This site posed a mixed chemical problem: exposed tryptophan, leucine and proline side chains lay among charges of both signs, so a binder had to cover greasy patches while accommodating their polar neighbors. The target was a ClpX-type ZB domain-containing protein from a Planctomycetota bacterium, and the binder was a nanobody. Every structure and binding verdict here came from computation, not experiment.

Target sequence: MAMPPYTIQCQACGAKASLKVASHWSDGETRELKTYSIVCDSCLDAALKMAKARHLHCQVLPGESIEPPGVWELGAGKSSGALVRRPDLENASQ

Starting nanobody: QVQLVESGGGSVQPGESLRLSCQASGRISSMNVWAWYRQAPGKQRELVARIYSNGDLMYGDSAWGRFTISRDNTRNTVYLQMTSLNVEDTAVYYCNGRRRSARSLDSVEDYWGRGTQVTVSS

Co-folded model of the target and the binder:
């Protein structure tokens, strides 16, 4: 019984995912990433457009904050705190 | 006053699944957000998952890809489906509901359950 390697599928197309689209969120006490999607390179532009729209309409309660969407590279075995942020990809509607 | 009661916790082996339930005394649709938090001994409480009234979702890093939050307004219950459990998931899990106060825009009504223990051991 061979387990597949840890493979995360693109939520838009099912290919191997490489990127996380998320916002930093806080309730004033804890900090987390609000993940909008996990996608491959080719689905990033659509994912960013959707994430920006969702961010604009996020319900933010008193004491909470949420930053604009960012992009992080996924890495094998890496937690969100260890992911490399890709600011160069965050305006990729070129 | 909304009362929250968690259930479904227990002891399981690594790789197994559990579903936690949170039964509310008031209508769950009245909250802006429902959440599950967890706290292991000696650790800070951390967010596991949130579900907003509009259906939007948020998962903490520890839950991503393995846990699913959902709600059933008919049964007045919020769920946490946990799969692929490992020993680091051992904690007390708390149900939480929040809504903006109707009397003050700067404040929230914040409701917590008593918690349910989840233990993952080989």
């Amino acid at each position: 019984m061979a387990m597949p390697p840890y493979t995360i599928q693109c939520q838009a197309c099912g290919a191997k995912a490489s990127l996380k689209v998320a916002s930093h969120w806080s309730d004033g006490e804890t900090r987390e990433l609000k993940t909008y999607s996990i996608v491959c390179d080719s689905c990033l532009d659509a994912a960013l457009k959707m994430a920006k729209a969702r961010h604009l309409h996020c319900q933010v309660l008193p004491g909470e904050s949420i930053e604009p969407p960012g992009v992080w590279e996924l890495g094998a075995g890496k937690s969100s705190g260890a992911l490399v942020r890709r600011p160069d990809l965050e305006n990729a509607s070129q | 006053q909304v009362q929250l009661v968690e259930s479904g916790g227990g002891s399981v082996q690594p790789g197994e699944s559990l579903r936690l339930s949170c039964q509310a005394s008031g209508r769950i649709s009245s909250m802006n957000v429902w959440a599950w938090y967890r706290q292991a001994p000696g650790k800070q409480r951390e967010l596991v998952a949130r579900i907003y009234s509009n259906g939007d979702l948020m998962y903490g890093d520890s839950a991503w890809g393995r846990f699913t939050i959902s709600r059933d307004n008919t049964r007045n219950t919020v769920y946490l489906q946990m799969t692929s459990l490992n020993v680091e998931d051992t904690a007390v899990y708390y149900c939480n509901g929040r809504r903006r106060s109707a009397r003050s825009l700067d404040s929230v009504e914040d409701y917590w359950g008593r918690g349910t223990q989840v233990t993952v051991s080989s």

Numbering runs sequentially along each chain, without an antibody scheme. Each variant was made from the incumbent, the best nanobody so far.

## Variant 1: positions 32 and 108

Asparagine 32 to aspartate with valine 108 to asparagine ranked better and became the incumbent. In CDR1, residue 32 rested against target Leu61 before and after. In CDR3, Asn108 kept valine's contact with target Pro62 and added a hydrogen bond to its backbone. The pair alone could not show which substitution mattered.

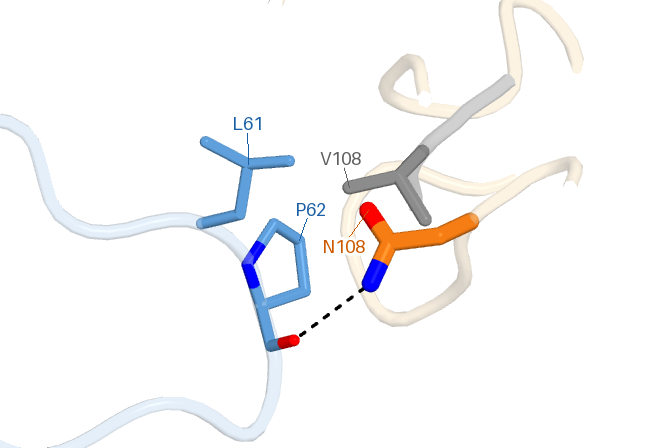
Valine 108 to asparagine beside target Leu61 and Pro62, with the old side chain gray, the new orange and the target blue. These views use one predicted model apiece and draw its polar contacts as dashes; the text follows the consensus of the predictions, so the two can differ.

## Variant 2: position 52

Tyrosine 52 to phenylalanine ranked far worse. This CDR2 tyrosine had hydrogen-bonded to target Trp25 and Glu64 while lying against Gln59 and Leu61. Without its hydroxyl, no reliable pose emerged, suggesting that a purely hydrophobic ring suited this partly polar spot poorly.

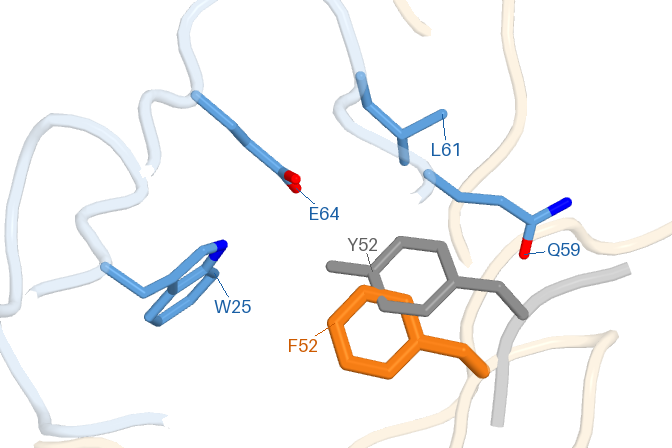
Tyrosine 52 to phenylalanine among target Trp25, Gln59, Leu61 and Glu64.

## Variant 3: position 108

Reverting asparagine 108 to valine left the ranking about level. The backbone hydrogen bond to target Pro62 vanished, and valine only grazed that loop. That pointed to Asp32 as the source of the earlier gain, although its own contacts did not explain why. The incumbent kept Asn108.

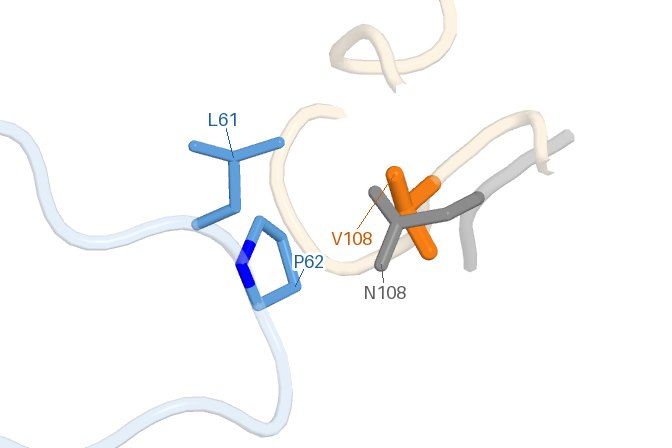
Asparagine 108 to valine near target Leu61 and Pro62.

## Variant 4: position 106

Aspartate 106 to glycine made little difference to the modelled interaction and was not kept. Both residues merely brushed target Pro62, so this CDR3 side chain probably contributed little.

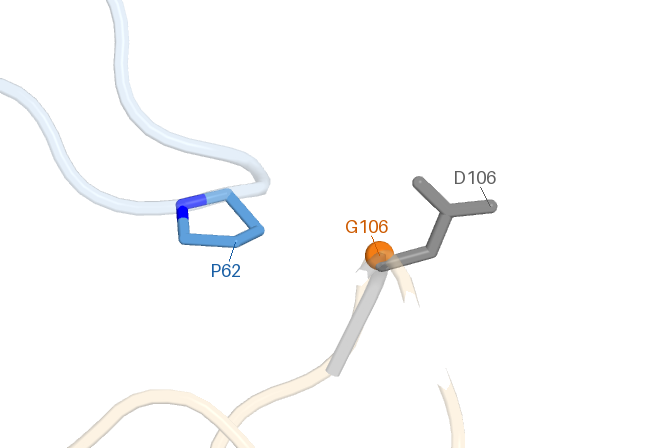
Aspartate 106 to glycine near target Pro62.

## Variant 5: positions 52 and 106

With tyrosine 52 to serine and aspartate 106 to methionine, the design ranked far worse and could not be placed confidently. Serine was probably too short to replace tyrosine's packing and hydrogen bonds, though the methionine could not be cleared of blame.

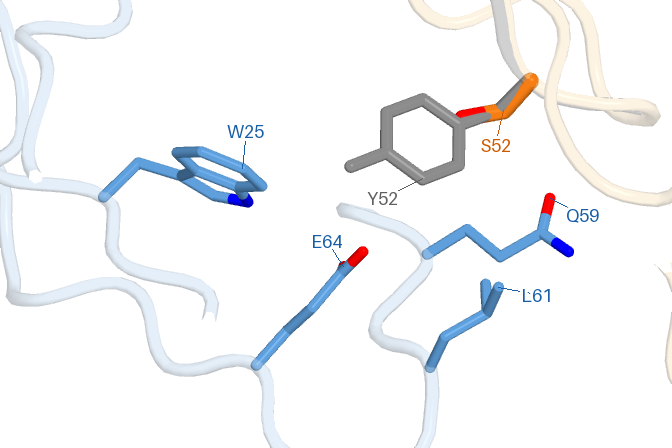
Tyrosine 52 to serine, laid onto the earlier pose, with target Trp25, Gln59, Leu61 and Glu64.

## Variant 6: positions 56 and 105

Aspartate 56 to glutamate plus leucine 105 to arginine strengthened the modelled interaction, and both were carried forward. In CDR2, Asp56 had formed a salt bridge with target Lys34. Glu56, one methylene longer, lay along that lysine and bridged to target Arg54 as well. Leu105 had skimmed target Pro62, while Arg105 found no lasting partner. Glutamate's reach was thus a plausible explanation, but was never isolated. Binder Tyr52 meanwhile lost its contacts with target Leu61 and Glu64, so these appeared dispensable.

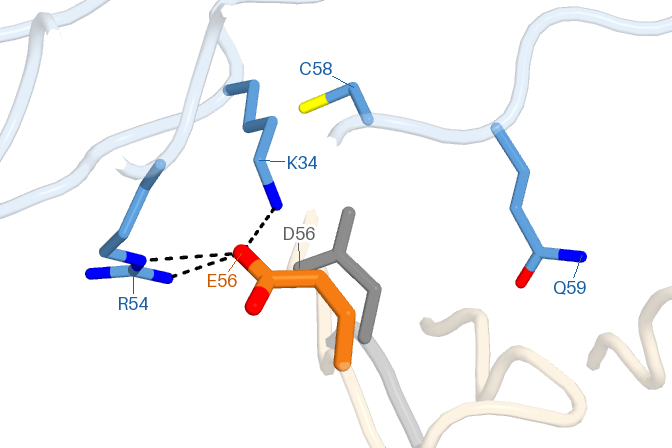
Aspartate 56 to glutamate with target Lys34, Arg54, Cys58 and Gln59.

## Variant 7: position 52

Changing tyrosine 52 to methionine weakened the modelled interaction. Methionine retained the packing against target Gln59 and added Cys58, but binder Arg98 lost its hydrogen bond to the backbone of target Asp27. Extra nonpolar contact apparently did not make up for tyrosine.

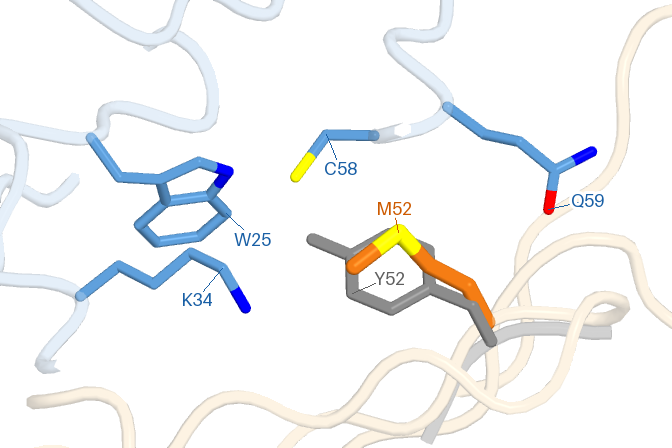
Tyrosine 52 to methionine among target Trp25, Lys34, Cys58 and Gln59.

## Variant 8: positions 100 and 108

Arginine 100 to phenylalanine with asparagine 108 to valine ranked far worse, leaving no trustworthy complex. Both original CDR3 residues had leaned on target Pro62. Because Val108 had been tolerated in an earlier incumbent, suspicion fell on exchanging a flexible, charged arginine for a rigid ring.

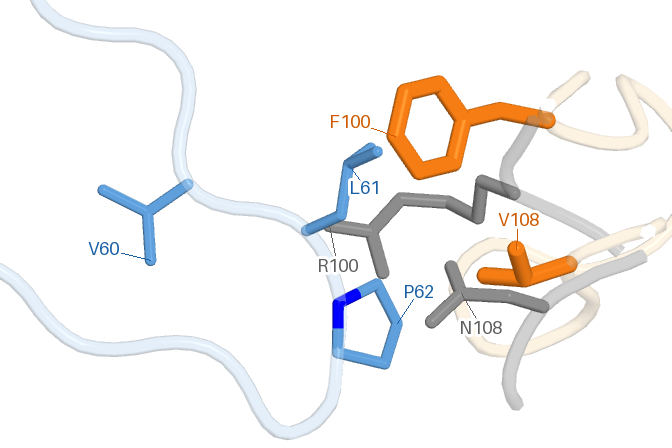
Arginine 100 to phenylalanine and asparagine 108 to valine, laid onto the earlier pose, with target Val60, Leu61 and Pro62.

## Variant 9: position 52

Tyrosine 52 to arginine made the modelled interaction much weaker. Locally it looked attractive, adding a salt bridge to target Glu64 and a hydrogen bond to the Gln59 backbone. However, binder Ser53, Glu56 and Arg98 lost polar links to target Gln59, Arg54 and Asp27, respectively. Accommodating arginine may have cost more than its new bonds returned.

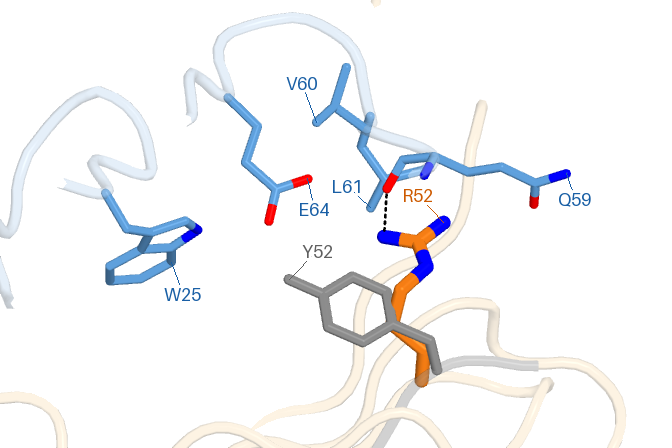
Tyrosine 52 to arginine with target Trp25, Gln59, Val60, Leu61 and Glu64.

## Variant 10: positions 50 and 59

Arginine 50 to isoleucine together with tyrosine 59 to phenylalanine ranked far worse, with no dependable pose. In CDR2, Arg50 had both covered target Trp25 and paired with Glu64, whereas Tyr59 had scarcely reached target Leu33. Losing the arginine seemed the likelier cause, though neither substitution was tested alone.

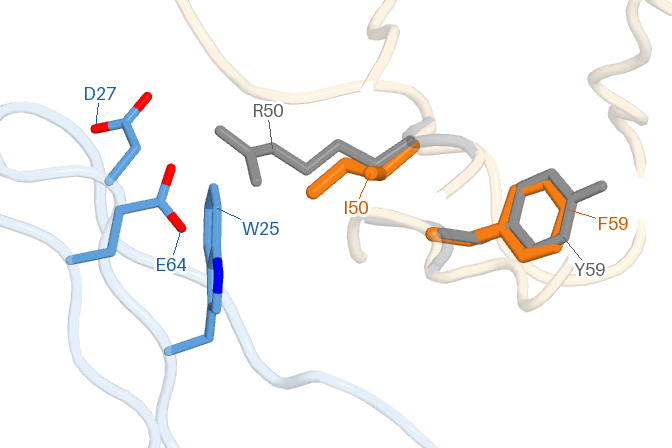
Arginine 50 to isoleucine and tyrosine 59 to phenylalanine, laid onto the earlier pose, with target Trp25, Asp27 and Glu64.

## Variant 11: position 52

Tyrosine 52 to glutamine ranked about the same, so tyrosine stayed. Glutamine kept the contact with target Gln59, added Cys58, and hydrogen-bonded to the backbones of His57 and Gln59, while contacts elsewhere came and went. The two tolerated residues shared a neutral polar tip with some reach, which may have been what this position needed.

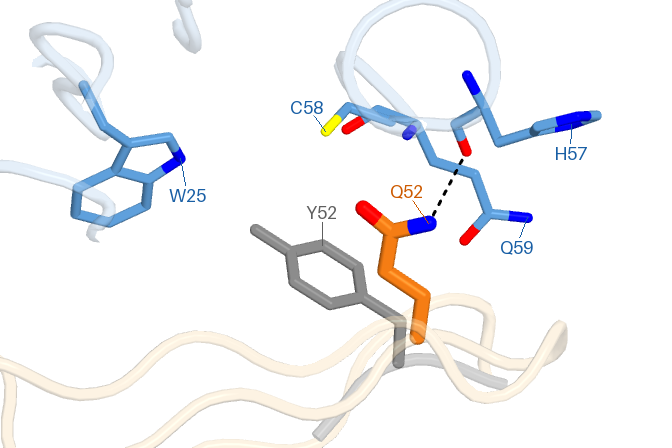
Tyrosine 52 to glutamine among target Trp25, His57, Cys58 and Gln59.

## Variant 12: position 58

Methionine 58 to aspartate ranked far worse, and no convincing pose was found. The CDR2 methionine had nestled against target Trp25 and Lys34. A short carboxylate would cover that tryptophan poorly and might be repelled by nearby target Glu32.

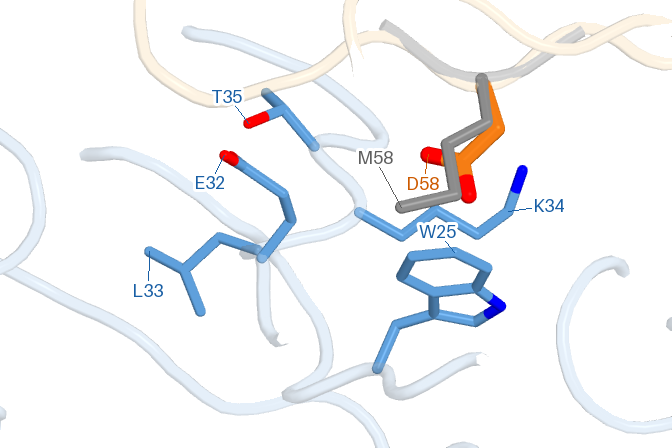
Methionine 58 to aspartate, laid onto the earlier pose, with target Trp25, Glu32 and Lys34.

## Variant 13: positions 53 and 59

Serine 53 to aspartate plus tyrosine 59 to serine greatly weakened the modelled interaction. Residue 53 still hydrogen-bonded to target Gln59, and binder residue 59 gave up only a marginal contact. Elsewhere, backbone-mediated bonds from binder Leu57 to target Lys34 and binder Arg98 to target Asp27 disappeared. Either substitution could have disturbed the fit.

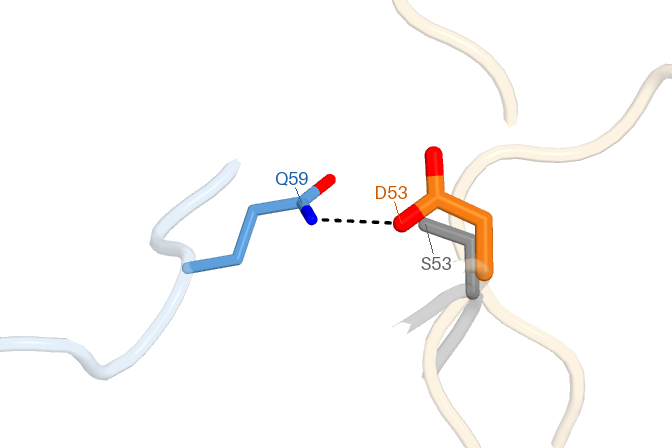
Serine 53 to aspartate beside target Gln59.

## Variant 14: positions 32 and 54

Aspartate 32 to tryptophan with asparagine 54 to threonine ranked far worse. Despite its bulk, tryptophan lost aspartate's contact with target Leu61 and found no steady replacement, while residue 54 in CDR2 stayed against target Gln59. This hinted at position 32 without proving it responsible.

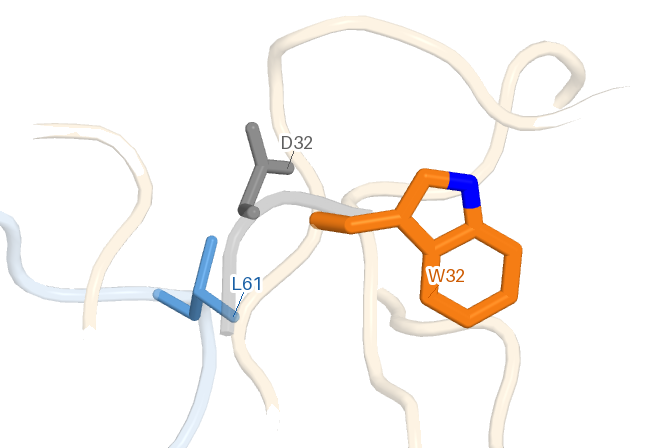
Aspartate 32 to tryptophan near target Leu61.

## Variant 15: position 54

Asparagine 54 to glutamine left the modelled interaction essentially unchanged and was not adopted. The longer amide still sat against target Gln59, and a new hydrogen bond from its own backbone to that residue brought no evident benefit.

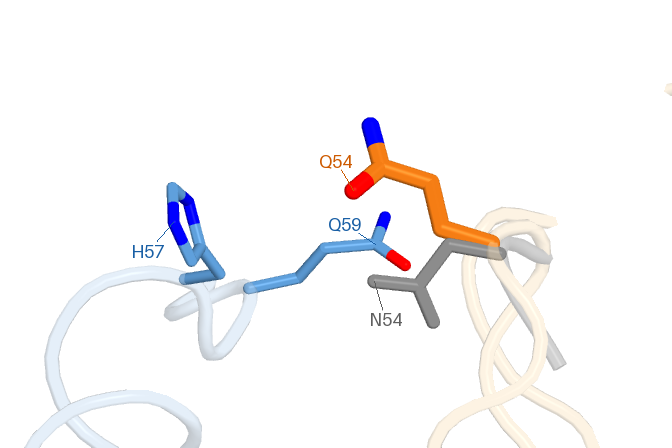
Asparagine 54 to glutamine beside target His57 and Gln59.

## Variant 16: position 54

Asparagine 54 to glutamate ranked worse. Packing against target Gln59 dwindled to glancing contact with it and His57. Since the similarly sized glutamine had been tolerated, negative charge was the probable trouble.

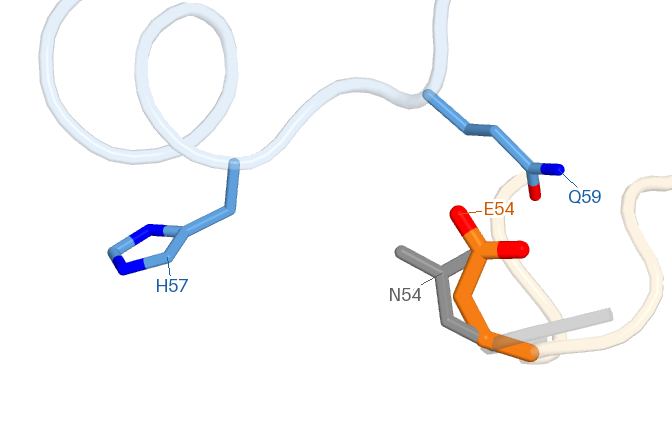
Asparagine 54 to glutamate beside target His57 and Gln59.

## Variant 17: position 53

Serine 53 to lysine gave a stronger modelled interaction and a new incumbent. Lysine surrendered serine's hydrogen bond to target Gln59 and made no persistent contact itself. Binder Asp32, Tyr52 and Glu56, however, gained packing against target Gln59, Cys58 and Arg54, respectively, so the benefit may have been indirect.

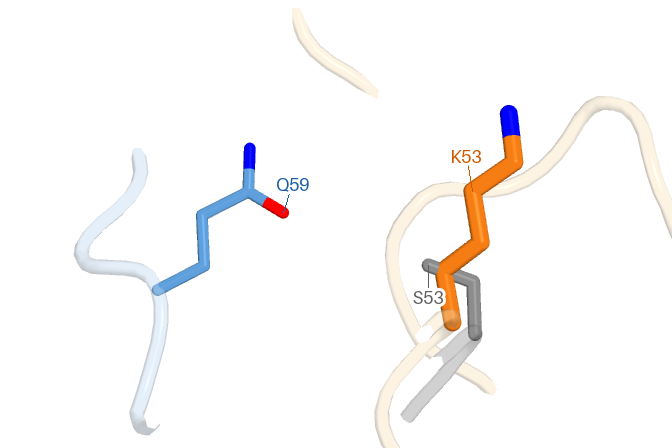
Serine 53 to lysine near target Gln59.

## What the predictions favored

Variant 17 was the best overall, ranking far better than the start with a confidently predicted interface. It carried Asp32, Lys53, Glu56, Arg105 and Asn108.

Final nanobody: QVQLVESGGGSVQPGESLRLSCQASGRISSMDVWAWYRQAPGKQRELVARIYKNGELMYGDSAWGRFTISRDNTRNTVYLQMTSLNVEDTAVYYCNGRRRSARSRDSNEDYWGRGTQVTVSS

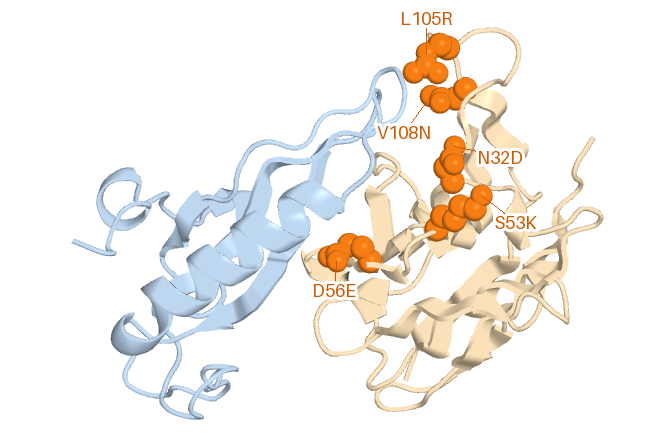
The final complex, with the target pale blue, the binder pale orange and the substituted side chains as orange spheres.

The predictions favored a CDR2 that matched the site's mixed chemistry: Arg50 to span target Trp25 and Glu64, hydrophobic Met58 against target Trp25 and Lys34, and a long acid at 56 between target Lys34 and Arg54. Around target Gln59, they preferred tyrosine or glutamine at binder position 52, lysine at 53 and a neutral amide at 54.

Outside CDR2, binder Asp32, Arg98, Arg100 and Asn108 held the target's Leu61 and Pro62 loop, with Arg98 also pairing with target Glu64. The framework contributed too, although it was never varied: Tyr37, Arg45 and Asp61 met target Asp27, Glu29 and Lys20, respectively, and Trp64 covered target Thr35 and Ile38.

The clearest things to avoid were acids at binder positions 54 and 58, and a nonpolar side chain or arginine at 52. Paired substitutions also cautioned, less firmly, against bulk at 32, an acid at 53, and removing Arg50 or Arg100. An added hydrogen bond or salt bridge did not by itself ensure stronger predicted binding, so each had to be weighed against what happened to its neighbors.